Side-chain edits in a minibinder against a DUF218 domain-containing protein

The binder covered a largely helical surface of the target, a DUF218 domain-containing protein, together with the neighbouring C-terminal tail. This surface had a nonpolar centre, with acidic side chains at one end and arginine at the other. All structures and binding effects described here were computed and would need confirmation by experiment.

Target sequence: MIIALAGRRIDAADASAPRFPAENVELVRTALRSAFERLRASAVVSSAACGADLIALTEAGRLGLRRRVVLPGPADRFRDTSVTDRGESWGPPYDAVVADATRRGDLVIAAQGVEGDAAYAATNHRILDDAIALGAERREDVSAVLVWDGQSRGAGDLTEAFGSAARDRNLPVVEIRTLL

Starting binder, 65 residues: DRRRRVLKILIAFIRNFQGYFDAFLRAIRRNGSPRSRRRTFEVFVSFVESLFRDFLEDLAELRRQ

A model of the two together, with the target as the first chain:
Amino acid sequence: MIIALAGRRIDAADASAPRFPAENVELVRTALRSAFERLRASAVVSSAACGADLIALTEAGRLGLRRRVVLPGPADRFRDTSVTDRGESWGPPYDAVVADATRRGDLVIAAQGVEGDAAYAATNHRILDDAIALGAERREDVSAVLVWDGQSRGAGDLTEAFGSAARDRNLPVVEIRTLL
Amino acid sequence: DRRRRVLKILIAFIRNFQGYFDAFLRAIRRNGSPRSRRRTFEVFVSFVESLFRDFLEDLAELRRQ
């Protein structure tokens, strides 16, 4: 099974409406490992933001899965804006994942010259398209995994949009809740 | 053989339950707020329920083979 994955970033310390409480990280980590085992995952394609993405990529590495990392822009800029902005402890796992993906030729920059939400939307589409391409190449099925609180933030919710884009591609979507 | 497959399904269930229980205990120790403990407990229960559902489905699928 090829996994196309997206989900919530870890909550900021001052979050007024929690989406992924820090105390639920280890429960979500266990659920991701269990889902990868149950789905017989062979590869994970995702971005590398703090929270869902990095937890999933770390578990995929522990299981010996192929890890394809898709970033909206340069890795150094992404580190500052989407990884360490909610805690410096996310930096080392990000650095390890990016270094490994670079060595294996599995680091992709989805949207050179594109900024803001358009770059993140392009990243979501590239994750899904690369997972489908890898599934076709390996003659394996593709499943989307969505790691979120199940609550739409309205227009511009990129995690909800990933789920919709996966369903538009006729992919099954497995959900892992960060919060009930 | 079927007996070995049943044992594999059971071992996977026990391992995953132990993983969830250990993660739950660590989360409770880190956070003293009753509201935060309730949120964590609700997520834990939801994951255990999904684990039981998956376990029963695996046994049912094996029986259909």

The binder's first helix laid Tyr20 and Ala23 against the target, while its second placed Val43, Phe44 and Phe47 around target Leu27. Each mutant was compared with the working design, the best sequence up to that point. Residues below belong to the binder unless assigned to the target.

Pro34 to Gly appeared to have no effect on predicted binding. Neither residue at this position in the second helix made lasting contact with the target, and the edit was not kept.

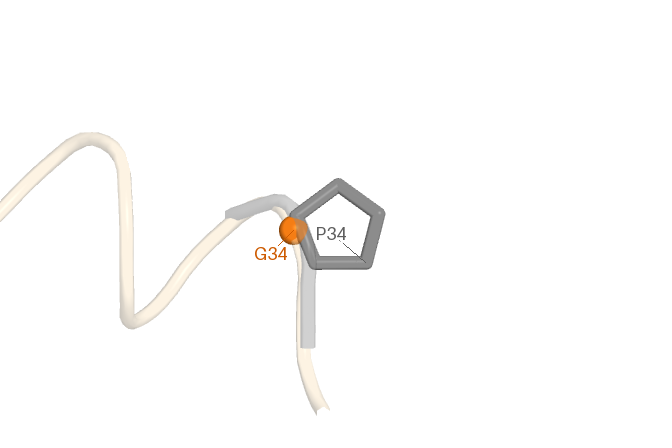
Pro34 to Gly, with the old residue in gray and the new in orange; target residues, blue in the close-ups, are too distant to appear here. The close-ups each come from a single predicted structure, whose polar contacts are dashed; a bond that most other predictions lack is treated as absent in the text.

In the Val43 to Leu mutant, the binder's modelled hold on the target was stronger. Valine had touched target Leu27 and Leu179. Leucine kept the former and exchanged the latter for target Asn24, Arg177, Thr178 and Leu180, suggesting that its extra length better filled the space between helix and tail. Elsewhere, Glu57 gained a salt bridge to target Arg38, and Glu42 drew back from target Leu180. This became the working design.

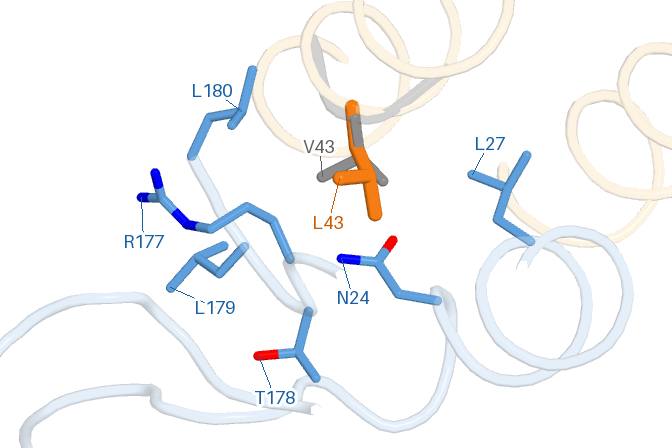
Val43 to Leu, with target Asn24, Leu27 and Arg177 through Leu180.

The interface after Tyr20 to Val was predicted to be far less stable. The ring had covered target Thr30 and Ala31, whereas valine reached only the threonine, and the Glu57 salt bridge disappeared. A short, branched side chain probably could not span this part of the target helix. Tyr20 stayed.

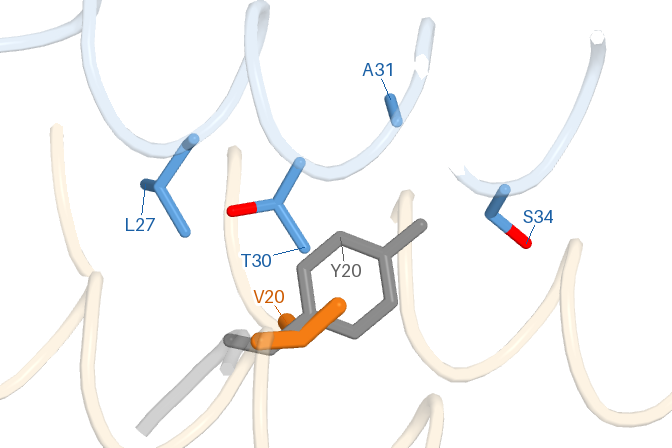
Tyr20 to Val, with target Leu27, Thr30, Ala31 and Ser34.

Glu42 to Thr, when placed in the working design, left computed binding about where it was. Threonine rested against target Leu180, which glutamate had only grazed, but this contact at the tip of the tail brought no evident benefit. The edit was dropped.

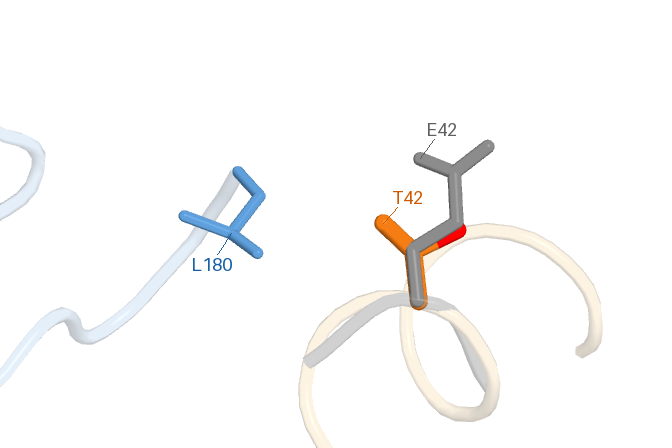
Glu42 to Thr beside target Leu180.

With Ala23 to Ile, Phe44 to Leu and Phe47 to Ala, the binder's engagement was expected to be severely impaired. The original residues had all touched target Leu27, and the mutant could not be placed reliably on the target. Crowding at position 23 or lost nonpolar bulk in the second helix may have contributed, but the effects could not be separated. None was kept.

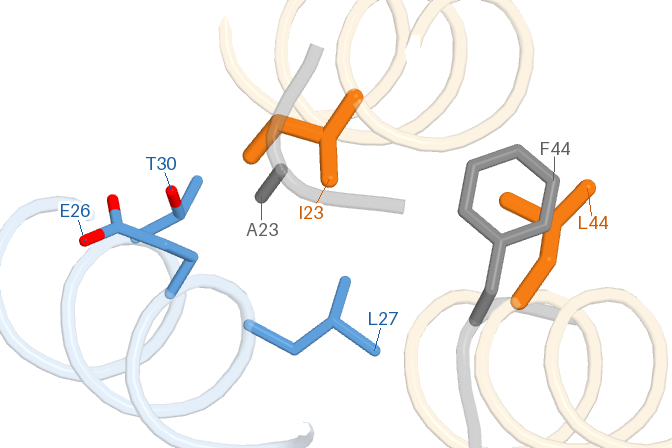
Ala23 to Ile and Phe44 to Leu, with target Glu26, Leu27 and Thr30.

Ala27 to Thr appeared to make little difference to modelled binding. Both side chains lay against target Glu23 from the first helix, and the added hydroxyl found no new partner on the target. Alanine remained.

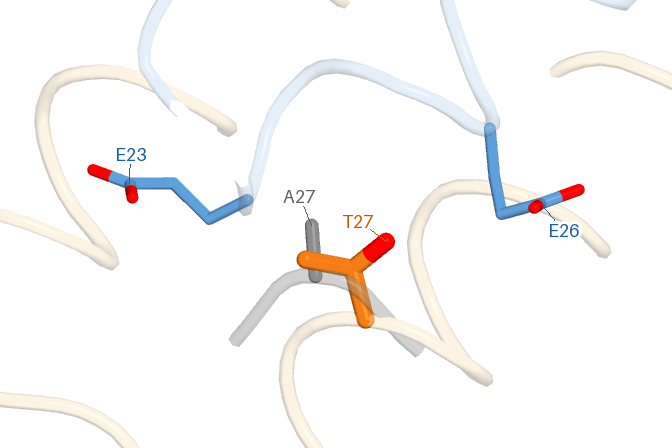
Ala27 to Thr, with target Glu23 and Glu26.

In the mutant combining Asn31 to His, Thr40 to Val and Phe47 to Leu, the predicted hold was stronger. In the binder's loop, His31 replaced a hydrogen bond to target Glu23 with packing against target Ala22 and Glu23. Val40 gave up a hydrogen bond to target Asn24 and also settled against that glutamate. Leu47 retained target Leu27 and Ala31 but not Ile176.

Nearby, Arg30 gained a salt bridge to target Glu26, Ser36 pressed against target Glu23, and Arg39 reached target Pro18. Leu43 lost target Leu180, and Glu57 lost its salt bridge. A closer fit around the acidic end may have outweighed these losses, although no single edit could be credited. All three entered the working design.

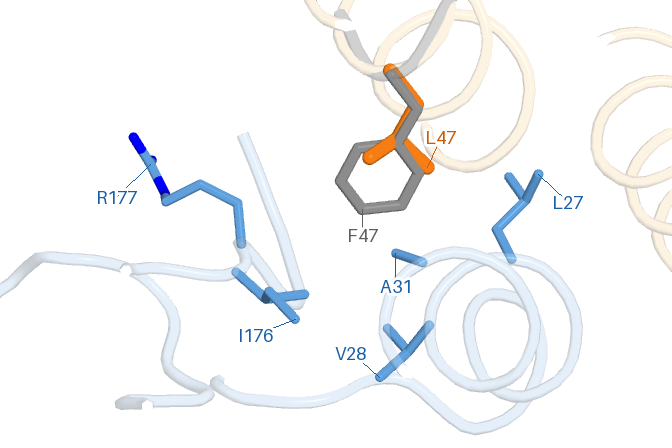
Phe47 to Leu, with target Leu27, Val28, Ala31, Ile176 and Arg177.

The modelled interface after Val40 to Ala was plausibly as stable as before. Alanine lost the packing against target Glu23 and only brushed target Asn24 and Leu27, and the Arg30 salt bridge also lapsed. Neither lost contact seemed essential, but without a gain Val40 was retained.

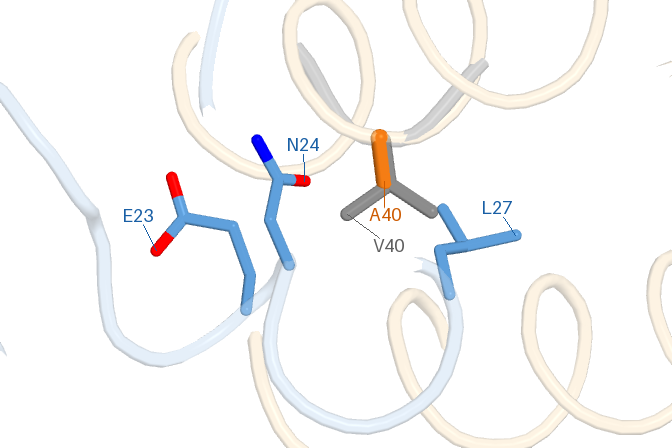
Val40 to Ala, with target Glu23, Asn24 and Leu27.

Gly19 to Ala, Tyr20 to Phe and Leu47 to Tyr together left predicted binding about where it was. Position 19 stayed marginal to target Thr30. Phe20 covered target Thr30, Ala31 and now Ser34, suggesting that the ring mattered more than the hydroxyl. Tyr47 added contact with target Ile176 and a hydrogen bond to the backbone of target Arg177, while the Arg30 salt bridge was lost. The set was not adopted.

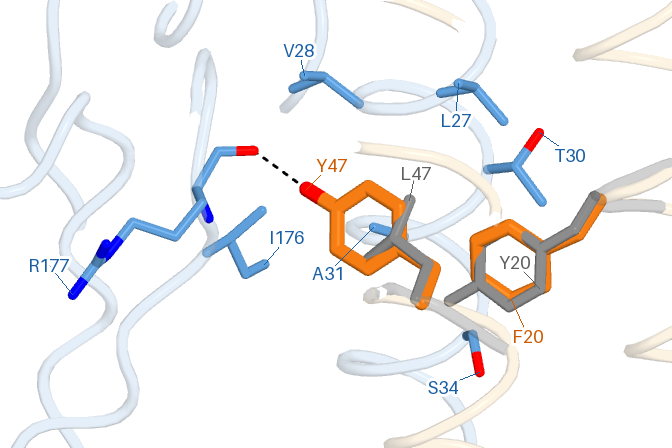
Tyr20 to Phe and Leu47 to Tyr, with target Leu27, Thr30, Ala31, Ser34, Ile176 and Arg177.

On taking Leu43 to Tyr, Phe44 to Met and Glu57 to Val, the binder was predicted to engage the target far less well. Met44 still touched target Leu27, and position 57 remained peripheral. Tyr43 reached target Val28 and more of the tail, hydrogen bonding to the backbone of target Arg177, and Tyr20 gained target Leu27. However, Arg39, Ser46 and Leu47 lost target Leu179, Leu180 and Ala31, respectively. The larger ring may have displaced its neighbours, though it was not tested alone. The edits were discarded.

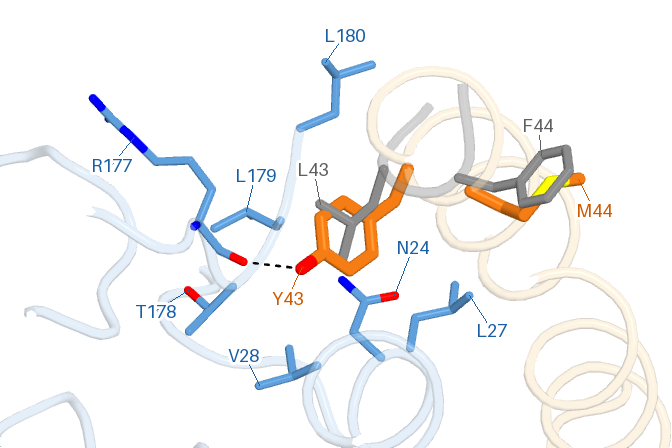
Leu43 to Tyr and Phe44 to Met, with target Asn24, Leu27, Val28 and Arg177 through Leu180.

Asn16 to Phe, Arg39 to Ser and Val40 to Met appeared to impair computed binding greatly. Phe16 lay against target Arg33, Ser34 and Glu37, where asparagine had made little contact, and Met40 kept target Glu23. Ser39 lost arginine's salt bridge to target Glu23 and nearly all its packing against target Pro18 and Leu179. The Arg30 salt bridge and the contact of His31 with target Ala22 also went. Removing Arg39 was a plausible but unproven cause, and the set was rejected.

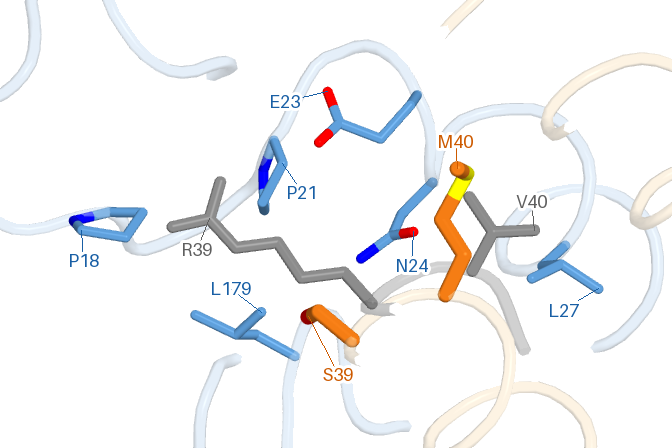
Arg39 to Ser and Val40 to Met, with target Pro18, Glu23, Asn24 and Leu179.

In the mutant carrying His31 to Arg, Leu43 to Val and Asp58 to Gln, the expected hold was much weaker. The edits altered the loop beside target Ala22 and Glu23, reversed the earlier lengthening at position 43, and removed a charge paired with target Arg38. No dependable bound structure emerged to show which mattered most, and the working design stood.

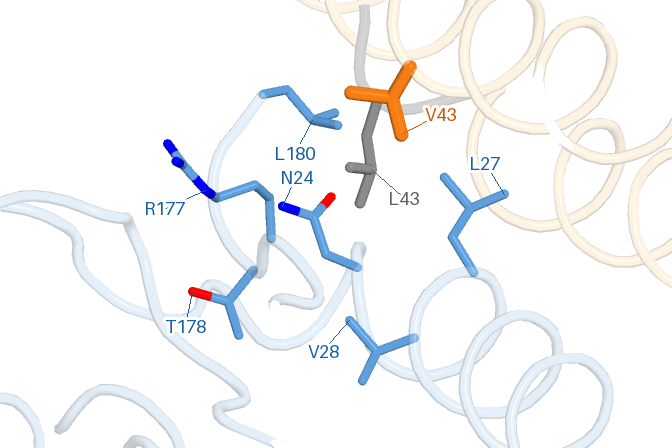
Leu43 to Val, with target Asn24, Leu27, Val28, Arg177, Thr178 and Leu180.

The computed interface after Phe44 to Glu was far less stable. Phenylalanine had rested on target Leu27, whereas glutamate hydrogen bonded to target Ser89 as the binder shifted position. Leu47 lost target Ala31, and the Arg30 salt bridge broke. Burying a carboxylate in the nonpolar centre was probably too costly, and Phe44 was kept.

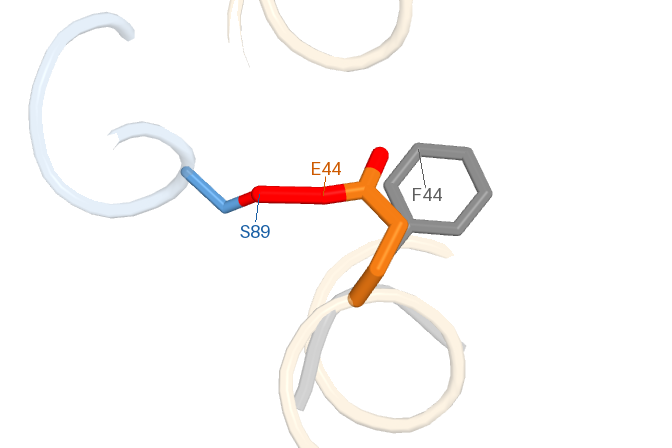
Phe44 to Glu with target Ser89, the earlier binder superimposed on the new pose.

Arg26 to Gln, Arg30 to Glu and Ser36 to Phe, when placed in the working design, shifted predicted binding unfavorably. Gln26 made firmer contact with target Glu26, but Glu30 lost the salt bridge to it. Phe36 touched target Glu23 without serine's hydrogen bond, and Arg39 left target Pro18. A less positive binder face probably suited this acidic patch poorly. None of the edits was retained.

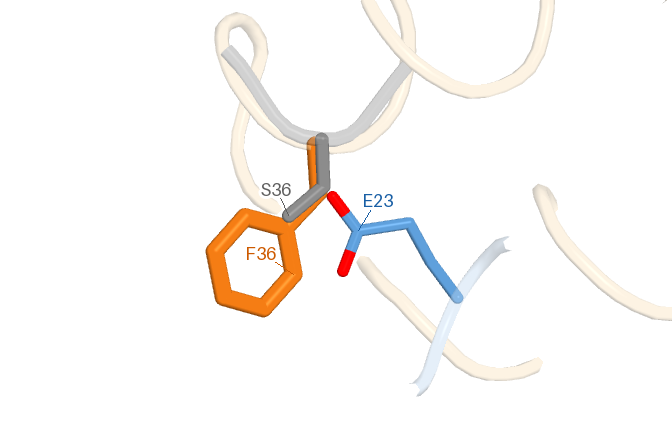
Ser36 to Phe beside target Glu23.

With Arg15 to Lys, Ala27 to Pro and Arg30 to Trp, engagement was expected to be greatly impaired. Arg15 had paired with target Glu37, despite lying near target Arg33, and Arg30 with target Glu26, while Ala27 had skimmed target Glu23. The mutant's placement was too uncertain to assign contacts. Proline may have disrupted the first helix, though its effect was not isolated, and the set was dropped.

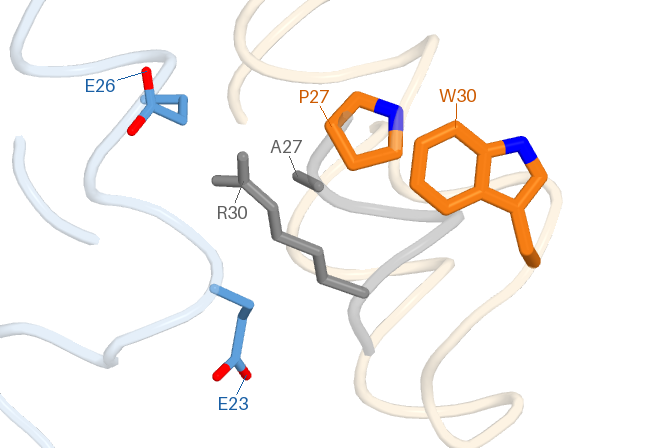
Arg30 to Trp and Ala27 to Pro, overlaid on the earlier design's pose, with target Glu23 and Glu26.

Asp54 to Glu appeared to leave predicted binding essentially unchanged. Both acids reached from the second helix to lie against target Arg38 and form a salt bridge, so the flexible arginine seemed to accept either length. Asp54 remained.

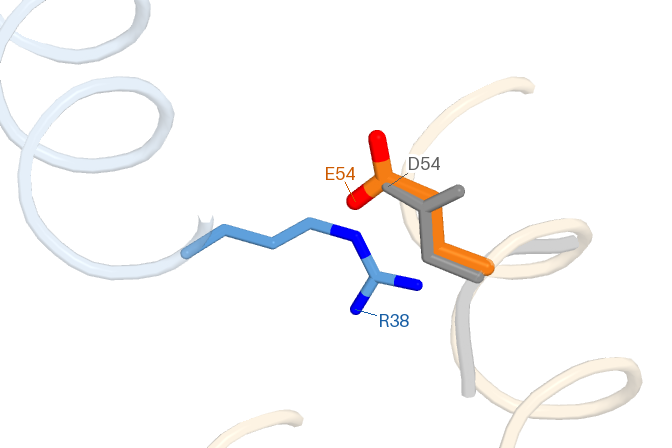
Asp54 to Glu beside target Arg38.

The best design overall carried Asn31 to His, Thr40 to Val, Val43 to Leu and Phe47 to Leu. It was predicted to bind better than the starting binder, through a confidently modelled interface.

Final binder: DRRRRVLKILIAFIRNFQGYFDAFLRAIRRHGSPRSRRRVFELFVSLVESLFRDFLEDLAELRRQ

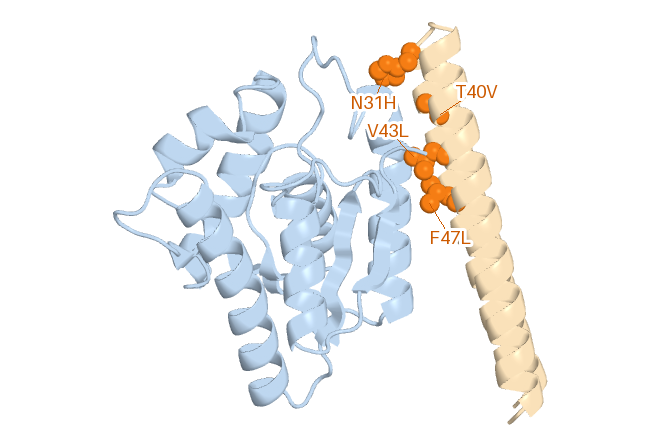
The final complex, with the target in pale blue, the binder in pale orange and side chains that differ from the start as orange spheres.

Taken together, the predictions favored a nonpolar core over target Leu27, Thr30 and Ala31. It comprised an aromatic ring at binder position 20, leucine rather than valine at 43 and phenylalanine at 44, the choices best supported by single edits, along with a small residue at 23 and a sizeable one such as leucine at 47. Around it, the favored design matched the target's charges, with Arg39 facing target Glu23, arginines at 15 and 30 facing target Glu37 and Glu26, and acids at 54 and 58 facing target Arg38. His31 and Ser36 completed the fit at the acidic end, while positions 34, 40 and 42 tolerated the smaller residues tested singly. The predictions argued against valine at 20 or an acid at 44 and, less certainly because the edits came in groups, against tyrosine at 43, proline in the first helix, or stripping arginines from the face opposite the acidic patch.